# Mutational analysis of a minibinder against a YCII-related domain-containing protein

Target sequence (YCII-related domain-containing protein, Bacteroidota): MKRLKLIWDFHGPDAQKTAEHHEIHLKQFIEREKLPLNVTGAEQISDVHSTAFLVVYEDGMIAVRDALKPHRGEWYEG

Starting minibinder (90 residues): SLDAEVRRILDDLLRGIDPRTARRIRRRIRRAFRRQPEQGRQFIRAARRSPEARRELRRAFREAARRGGRNAEANLLFQVGRIASEYANQ

The target site comprised a helical surface (E58, D59, M61, I62, R65, D66), strand residues L4, L6 and H71–W75, and loop residue E77. The binder met it mainly through helix 5. All structures were modelled, and every binding outcome is a prediction drawn from the computed interface, not a measurement. Each variant was compared with the parent sequence, the best design up to that point. Mutations always refer to the binder.

## 1. R70I/N75L/G81D

R70I/N75L/G81D, all in helix 5, was expected to hurt binding greatly. In the parent sequence, R70 formed a salt bridge with target E77, N75 hydrogen-bonded to the backbone of target G73, and G81 grazed target R65. The variant could not be reliably placed on the target. Aliphatic side chains cannot make those polar bonds, although the individual effects were not separated.

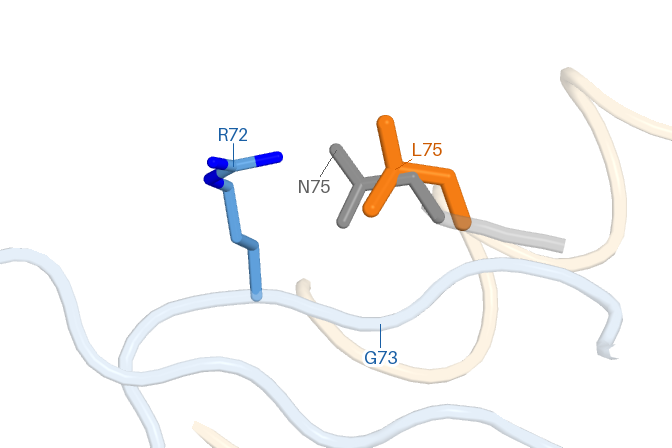
N75L near target R72 and G73, overlaid on the parent pose, with the old side chain gray, the new one orange and target residues blue. The close-ups each come from a single predicted structure, whose polar contacts are dashed; the discussion ignores those that don't recur across predictions.

## 2. Q42K

Q42K, in helix 3, was expected to help. Neither glutamine nor lysine touched the target consistently in this comparison, so the contacts did not explain the gain. Q42K entered the parent sequence.

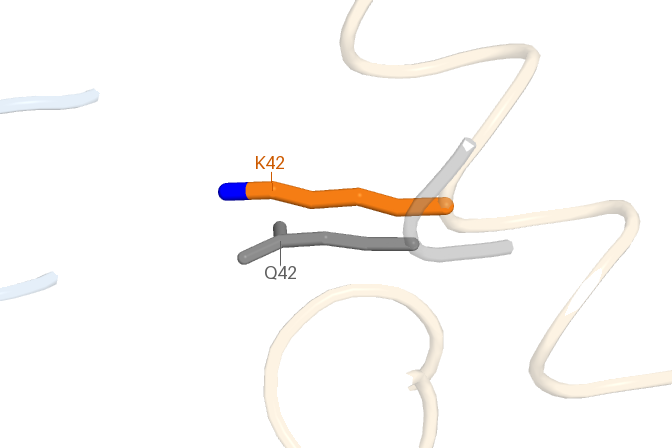
Q42K, with no target residue close enough to be drawn.

## 3. R15E/I44V/F78V

The prediction for R15E/I44V/F78V was that it would hurt. Positions 15 (loop) and 44 (helix 3) made no lasting target contact. In helix 5, F78 had packed against target L6, R65 and P70–G73, whereas valine reached only R65 and R72. Binder N75 gained packing against target R72, but binder S85 lost its hydrogen bond to target R65. Space left unfilled by valine may have contributed.

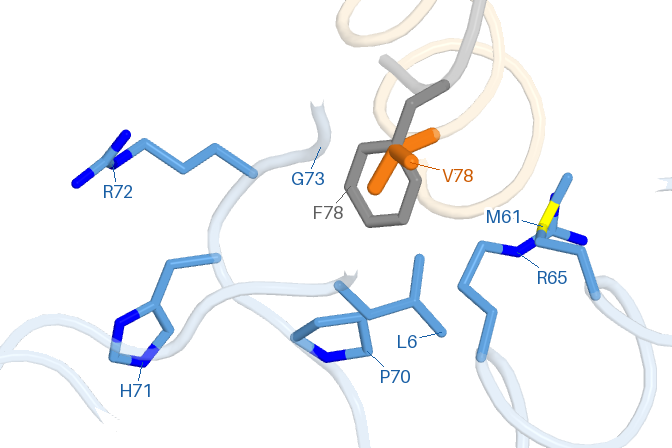
F78V with target L6, M61, R65 and P70–G73.

## 4. G81A

On its own, G81A was expected to hurt severely. G81 had only brushed target R65, and the alanine variant had no dependable bound arrangement. With the bulky F78 one helical turn away, there may have been no room for even a methyl group.

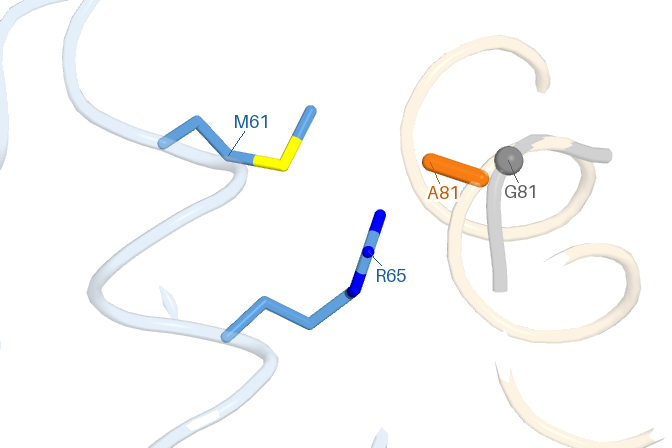
G81A beside target M61 and R65.

## 5. R8A/R31E/F78V

Combining R8A, R31E and F78V was expected to hurt considerably. Positions 8 (helix 1) and 31 (helix 2) had no stable target contact. V78 again retained packing only against target R65 and R72, while binder S85 gained a hydrogen bond to target D66. The contacts did not explain why this loss exceeded that of variant 3.

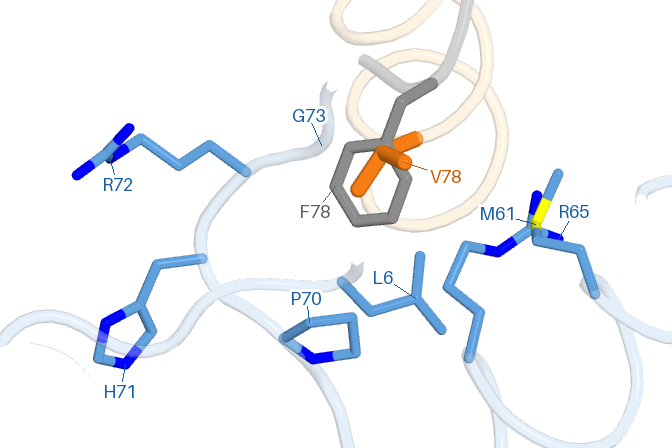
F78V among target L6, M61, R65 and P70–G73.

## 6. R35D/N71D/F78Y

R35D/N71D/F78Y was predicted to hurt badly. R35, in helix 2, had paired with target E58, and N71, in helix 5, had packed on target E74 and hydrogen-bonded to the backbone of target W75. No credible complex emerged. Both aspartates plausibly faced repulsion from these glutamates, and tyrosine added a hydroxyl to a closely packed position.

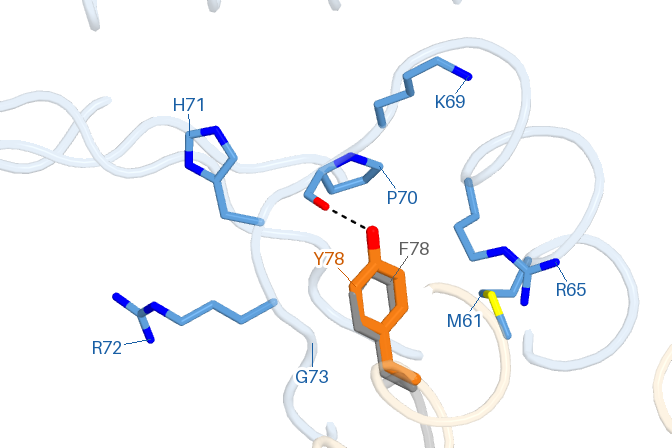
F78Y with target M61, R65 and K69–G73.

## 7. A60L/F78I/Q79N

A60L/F78I/Q79N was expected to hurt markedly, and its placement on the target was uncertain. A60, in helix 4, had made no regular target contact. Isoleucine replaced the broad ring of F78, and asparagine may have been too short to keep the hydrogen bond from Q79 to the backbone of target H71.

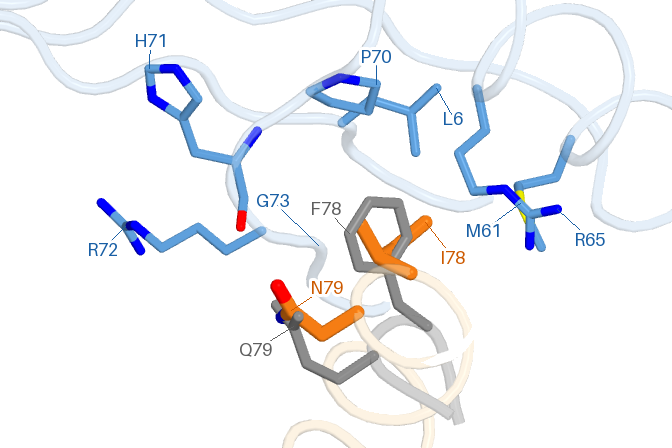
F78I and Q79N with target L6, M61, R65 and P70–G73.

## 8. R35N/R70H/N75A

With R35N/R70H/N75A, the expected effect was to hurt binding. N35 contacted target D59 instead of pairing with E58. H70 stayed against target W75 but exchanged the E77 salt bridge for a hydrogen bond, and A75 lost the hydrogen bonds to target G73.

The binder shifted, bringing its R28 to target E58 and W75 and its F33 to target I62. Binder Q39, N71 and Q79 lost their hydrogen bonds to target R65, W75 and H71, respectively. The new contacts apparently did not compensate for the weakened attachment along the strand.

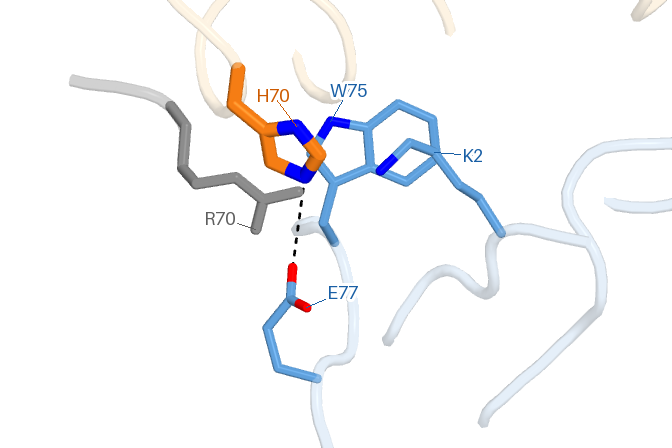
R70H near target K2, W75 and E77.

## 9. Q39Y/R70E/A74I

Q39Y/R70E/A74I was expected to hurt substantially. Q39, in helix 3, had packed on target I62 and hydrogen-bonded to R65, while A74, in helix 5, had rested against target E74 and W75. Modelling gave no trustworthy complex. Likely causes included crowding by the larger side chains and repulsion between binder E70 and target E77.

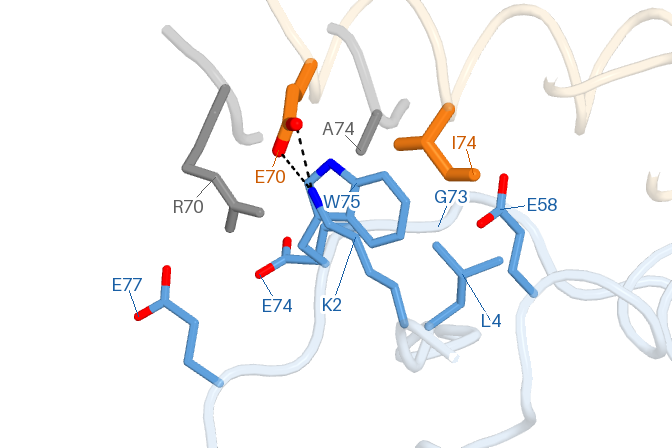
A74I and R70E with target K2, L4, E58, G73–W75 and E77.

## 10. Q36S/R70Q/A74R

For Q36S/R70Q/A74R, the models suggested that the mutations would hurt greatly, and no binding mode was well supported. Loop residue Q36 had only skimmed target I62. Glutamine at 70 lacked the charge to pair with target E77, and arginine probably overfilled the space that A74 occupied against the strand.

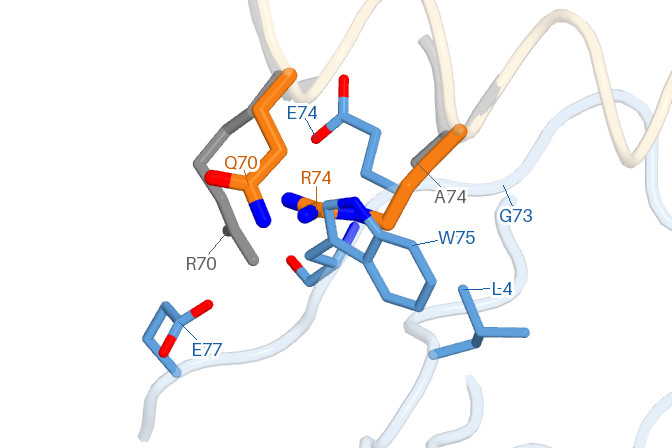
A74R and R70Q, overlaid on the parent pose, with target L4, G73–W75 and E77.

## 11. Q39D/A74L/R82Q

Q39D/A74L/R82Q was expected to hurt heavily. The variant did not dock convincingly. Position 39 became shorter and acidic beside target I62, and helix 5 lost R82, which had lightly touched target R65. The recurring loss with larger residues at 74 suggested a tight fit there, although none was tested alone.

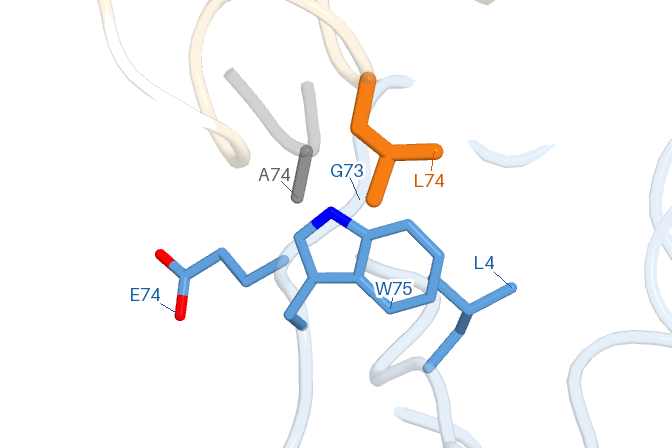
A74L with target L4 and G73–W75.

## 12. R67F/F78W/Q79S

R67F/F78W/Q79S was expected to hurt sharply, leaving the bound geometry unresolved. R67, in helix 4, had made no persistent target contact. Tryptophan may have exceeded the space available to F78, and serine probably could not reach the backbone of target H71 as Q79 had.

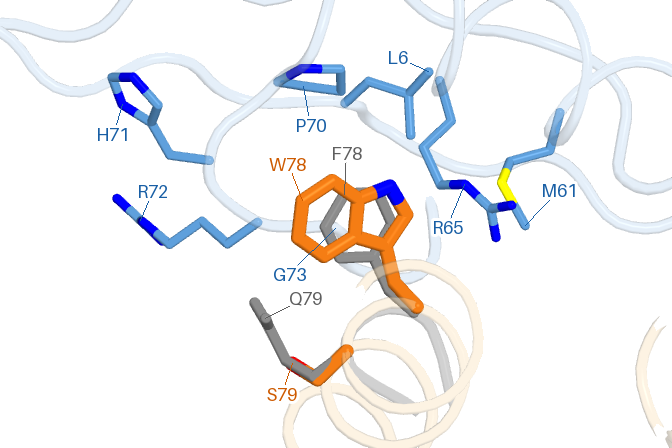
F78W and Q79S, overlaid on the parent pose, with target L6, M61, R65 and P70–G73.

## 13. R31E/F78V/G81A

R31E/F78V/G81A was expected to help greatly. E31 made no regular target contact. V78 gave up the ring's contacts with target L6 and P70–G73 and packed against M61 and R65, while A81 also packed against M61. Binder Q36, N75 and L77 gained packing against target D59, R72 and W75, respectively, although binder Q39 and S85 lost hydrogen bonds to target R65.

G81A alone, and F78V in other combinations, had been predicted to hurt. Together they may have redistributed bulk, letting helix 5 settle against target M61. The pair was not tested without R31E, so this remained an inference. All three mutations joined the parent sequence.

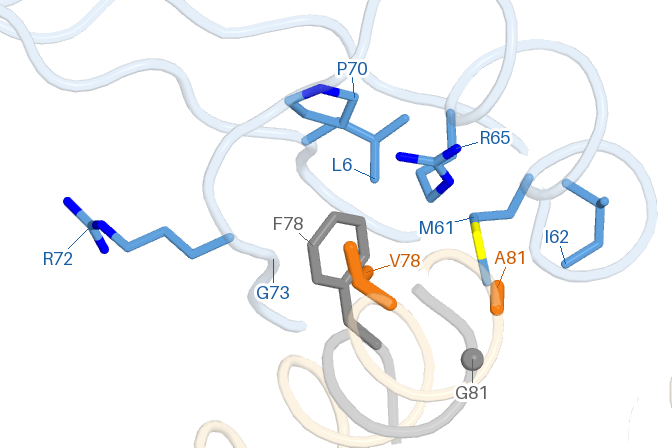
F78V and G81A with target L6, M61, I62, R65, P70, R72 and G73.

## 14. V78S

The single mutation V78S was expected to hurt severely. Valine had packed against target M61 and R65, whereas the serine variant found no reliable position. A small polar side chain probably could not bury the methionine and the aliphatic part of the arginine.

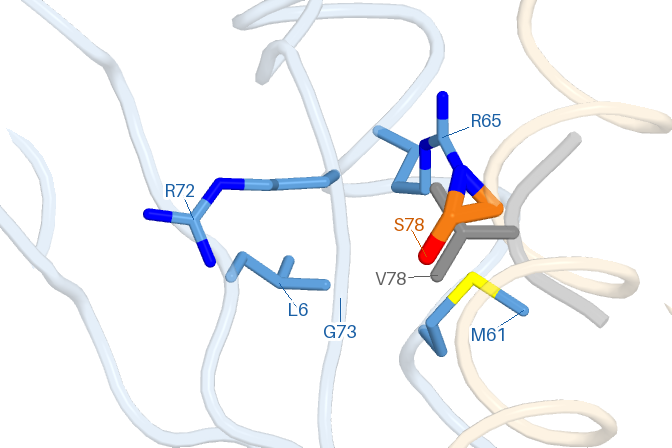
V78S with target L6, M61, R65, R72 and G73.

## 15. N75H/L77M/A81M

N75H/L77M/A81M was predicted to hurt considerably, and no convincing complex was obtained. Binder N75 had engaged target R72 and G73, L77 had packed on target W75, and A81 on target M61. Histidine may have disrupted hydrogen bonding to the strand, and methionine at 81 may have held the helix away from the surface.

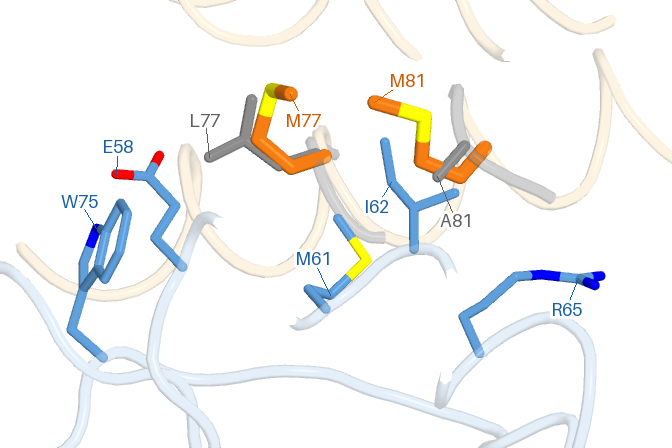
A81M and L77M with target E58, M61, I62, R65 and W75.

## 16. R15E/P51R/A88G

Together, R15E, P51R and A88G were expected to help. These positions, in a loop, helix 4 and helix 5, had no sustained target contact before or after. Binder Q36 stopped packing against target D59, which did not account for the gain. All three were carried into the parent sequence.

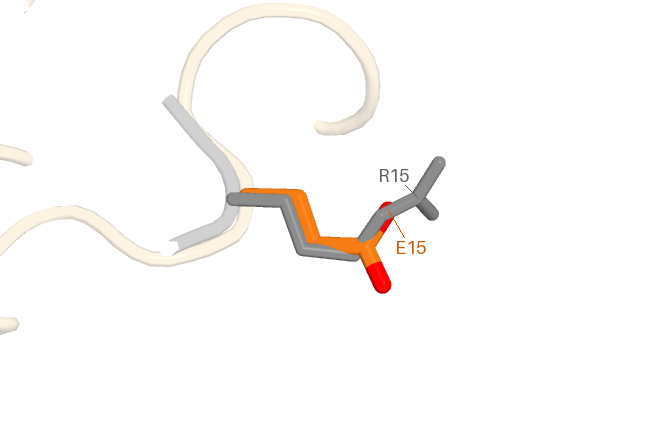
R15E, with no target residue near enough to be shown.

## 17. N75R

N75R alone was expected to hurt badly. Asparagine had packed against target R72 and hydrogen-bonded to the G73 backbone, while the arginine variant could not be positioned with any certainty. The long cationic side chain probably fitted poorly against the strand and may have been repelled by target R72.

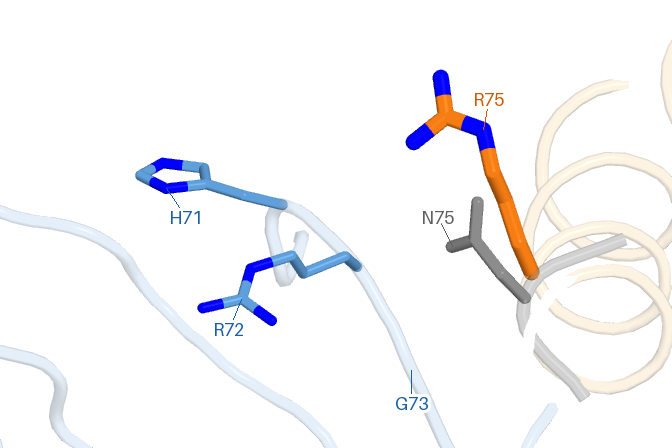
N75R beside target H71, R72 and G73.

## 18. Q39E

The expectation for Q39E was that it would hurt. Glutamate kept the packing against target I62, and binder A81 gained contact with that residue too. However, the new negative charge lay close to target D66, making repulsion the likely cause.

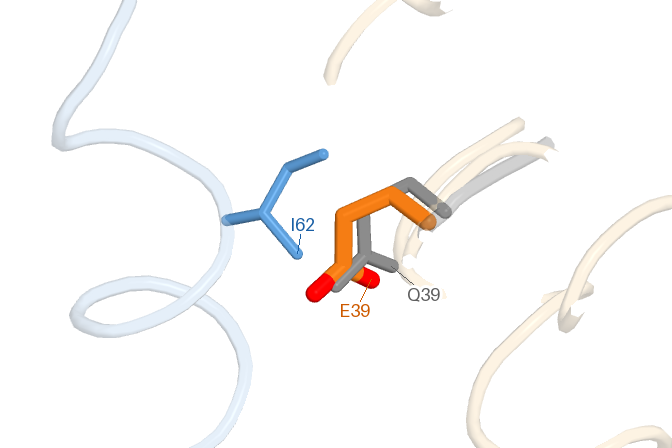
Q39E beside target I62.

## Final design and requirements of the site

Variant 16 was the best overall, carrying R15E/R31E/Q42K/P51R/F78V/G81A/A88G. Its predicted binding was much better than that of the starting design, and its interface was modelled with confidence.

Final sequence: SLDAEVRRILDDLLEGIDPRTARRIRRRIREAFRRQPEQGRKFIRAARRSREARRELRRAFREAARRGGRNAEANLLVQVARIASEYGNQ

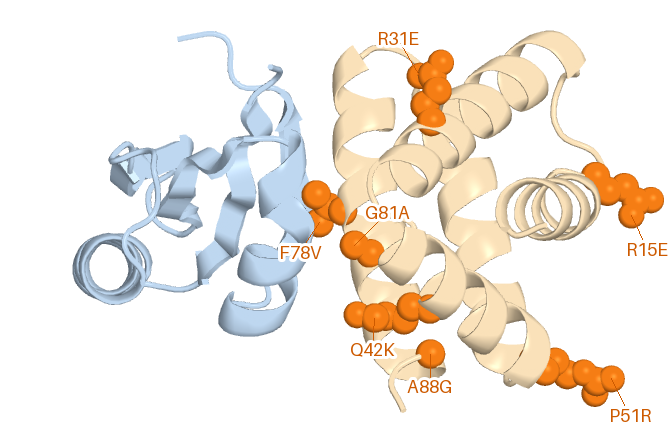
The final complex, with the target pale blue, the binder pale orange and side chains that differ from the start as orange spheres.

The predictions favored a helix 5 lying closely along the target strand, with amides at binder N71, N75 and Q79 hydrogen-bonding to the backbones of target W75, G73 and H71. A small A74 and a nonpolar L77 packed against target W75. Compact hydrophobic residues, V78 with A81, covered target M61, while V78 and R82 packed against target R65.

Around this core, the final model paired binder R70 with target E77, R28 with target E58, and K42 with target D66, a salt bridge not evident when Q42K was introduced. Binder S85 also hydrogen-bonded to target D66, and a neutral Q39 packed on target I62.

The predictions disfavored arginine at 75, serine at 78, glutamate at 39, and alanine at 81 while F78 remained. Less certainly, because they were seen only in combinations, they also disfavored bulk at 74 or 81, shorter side chains at 79 and loss of the positive charge at 70.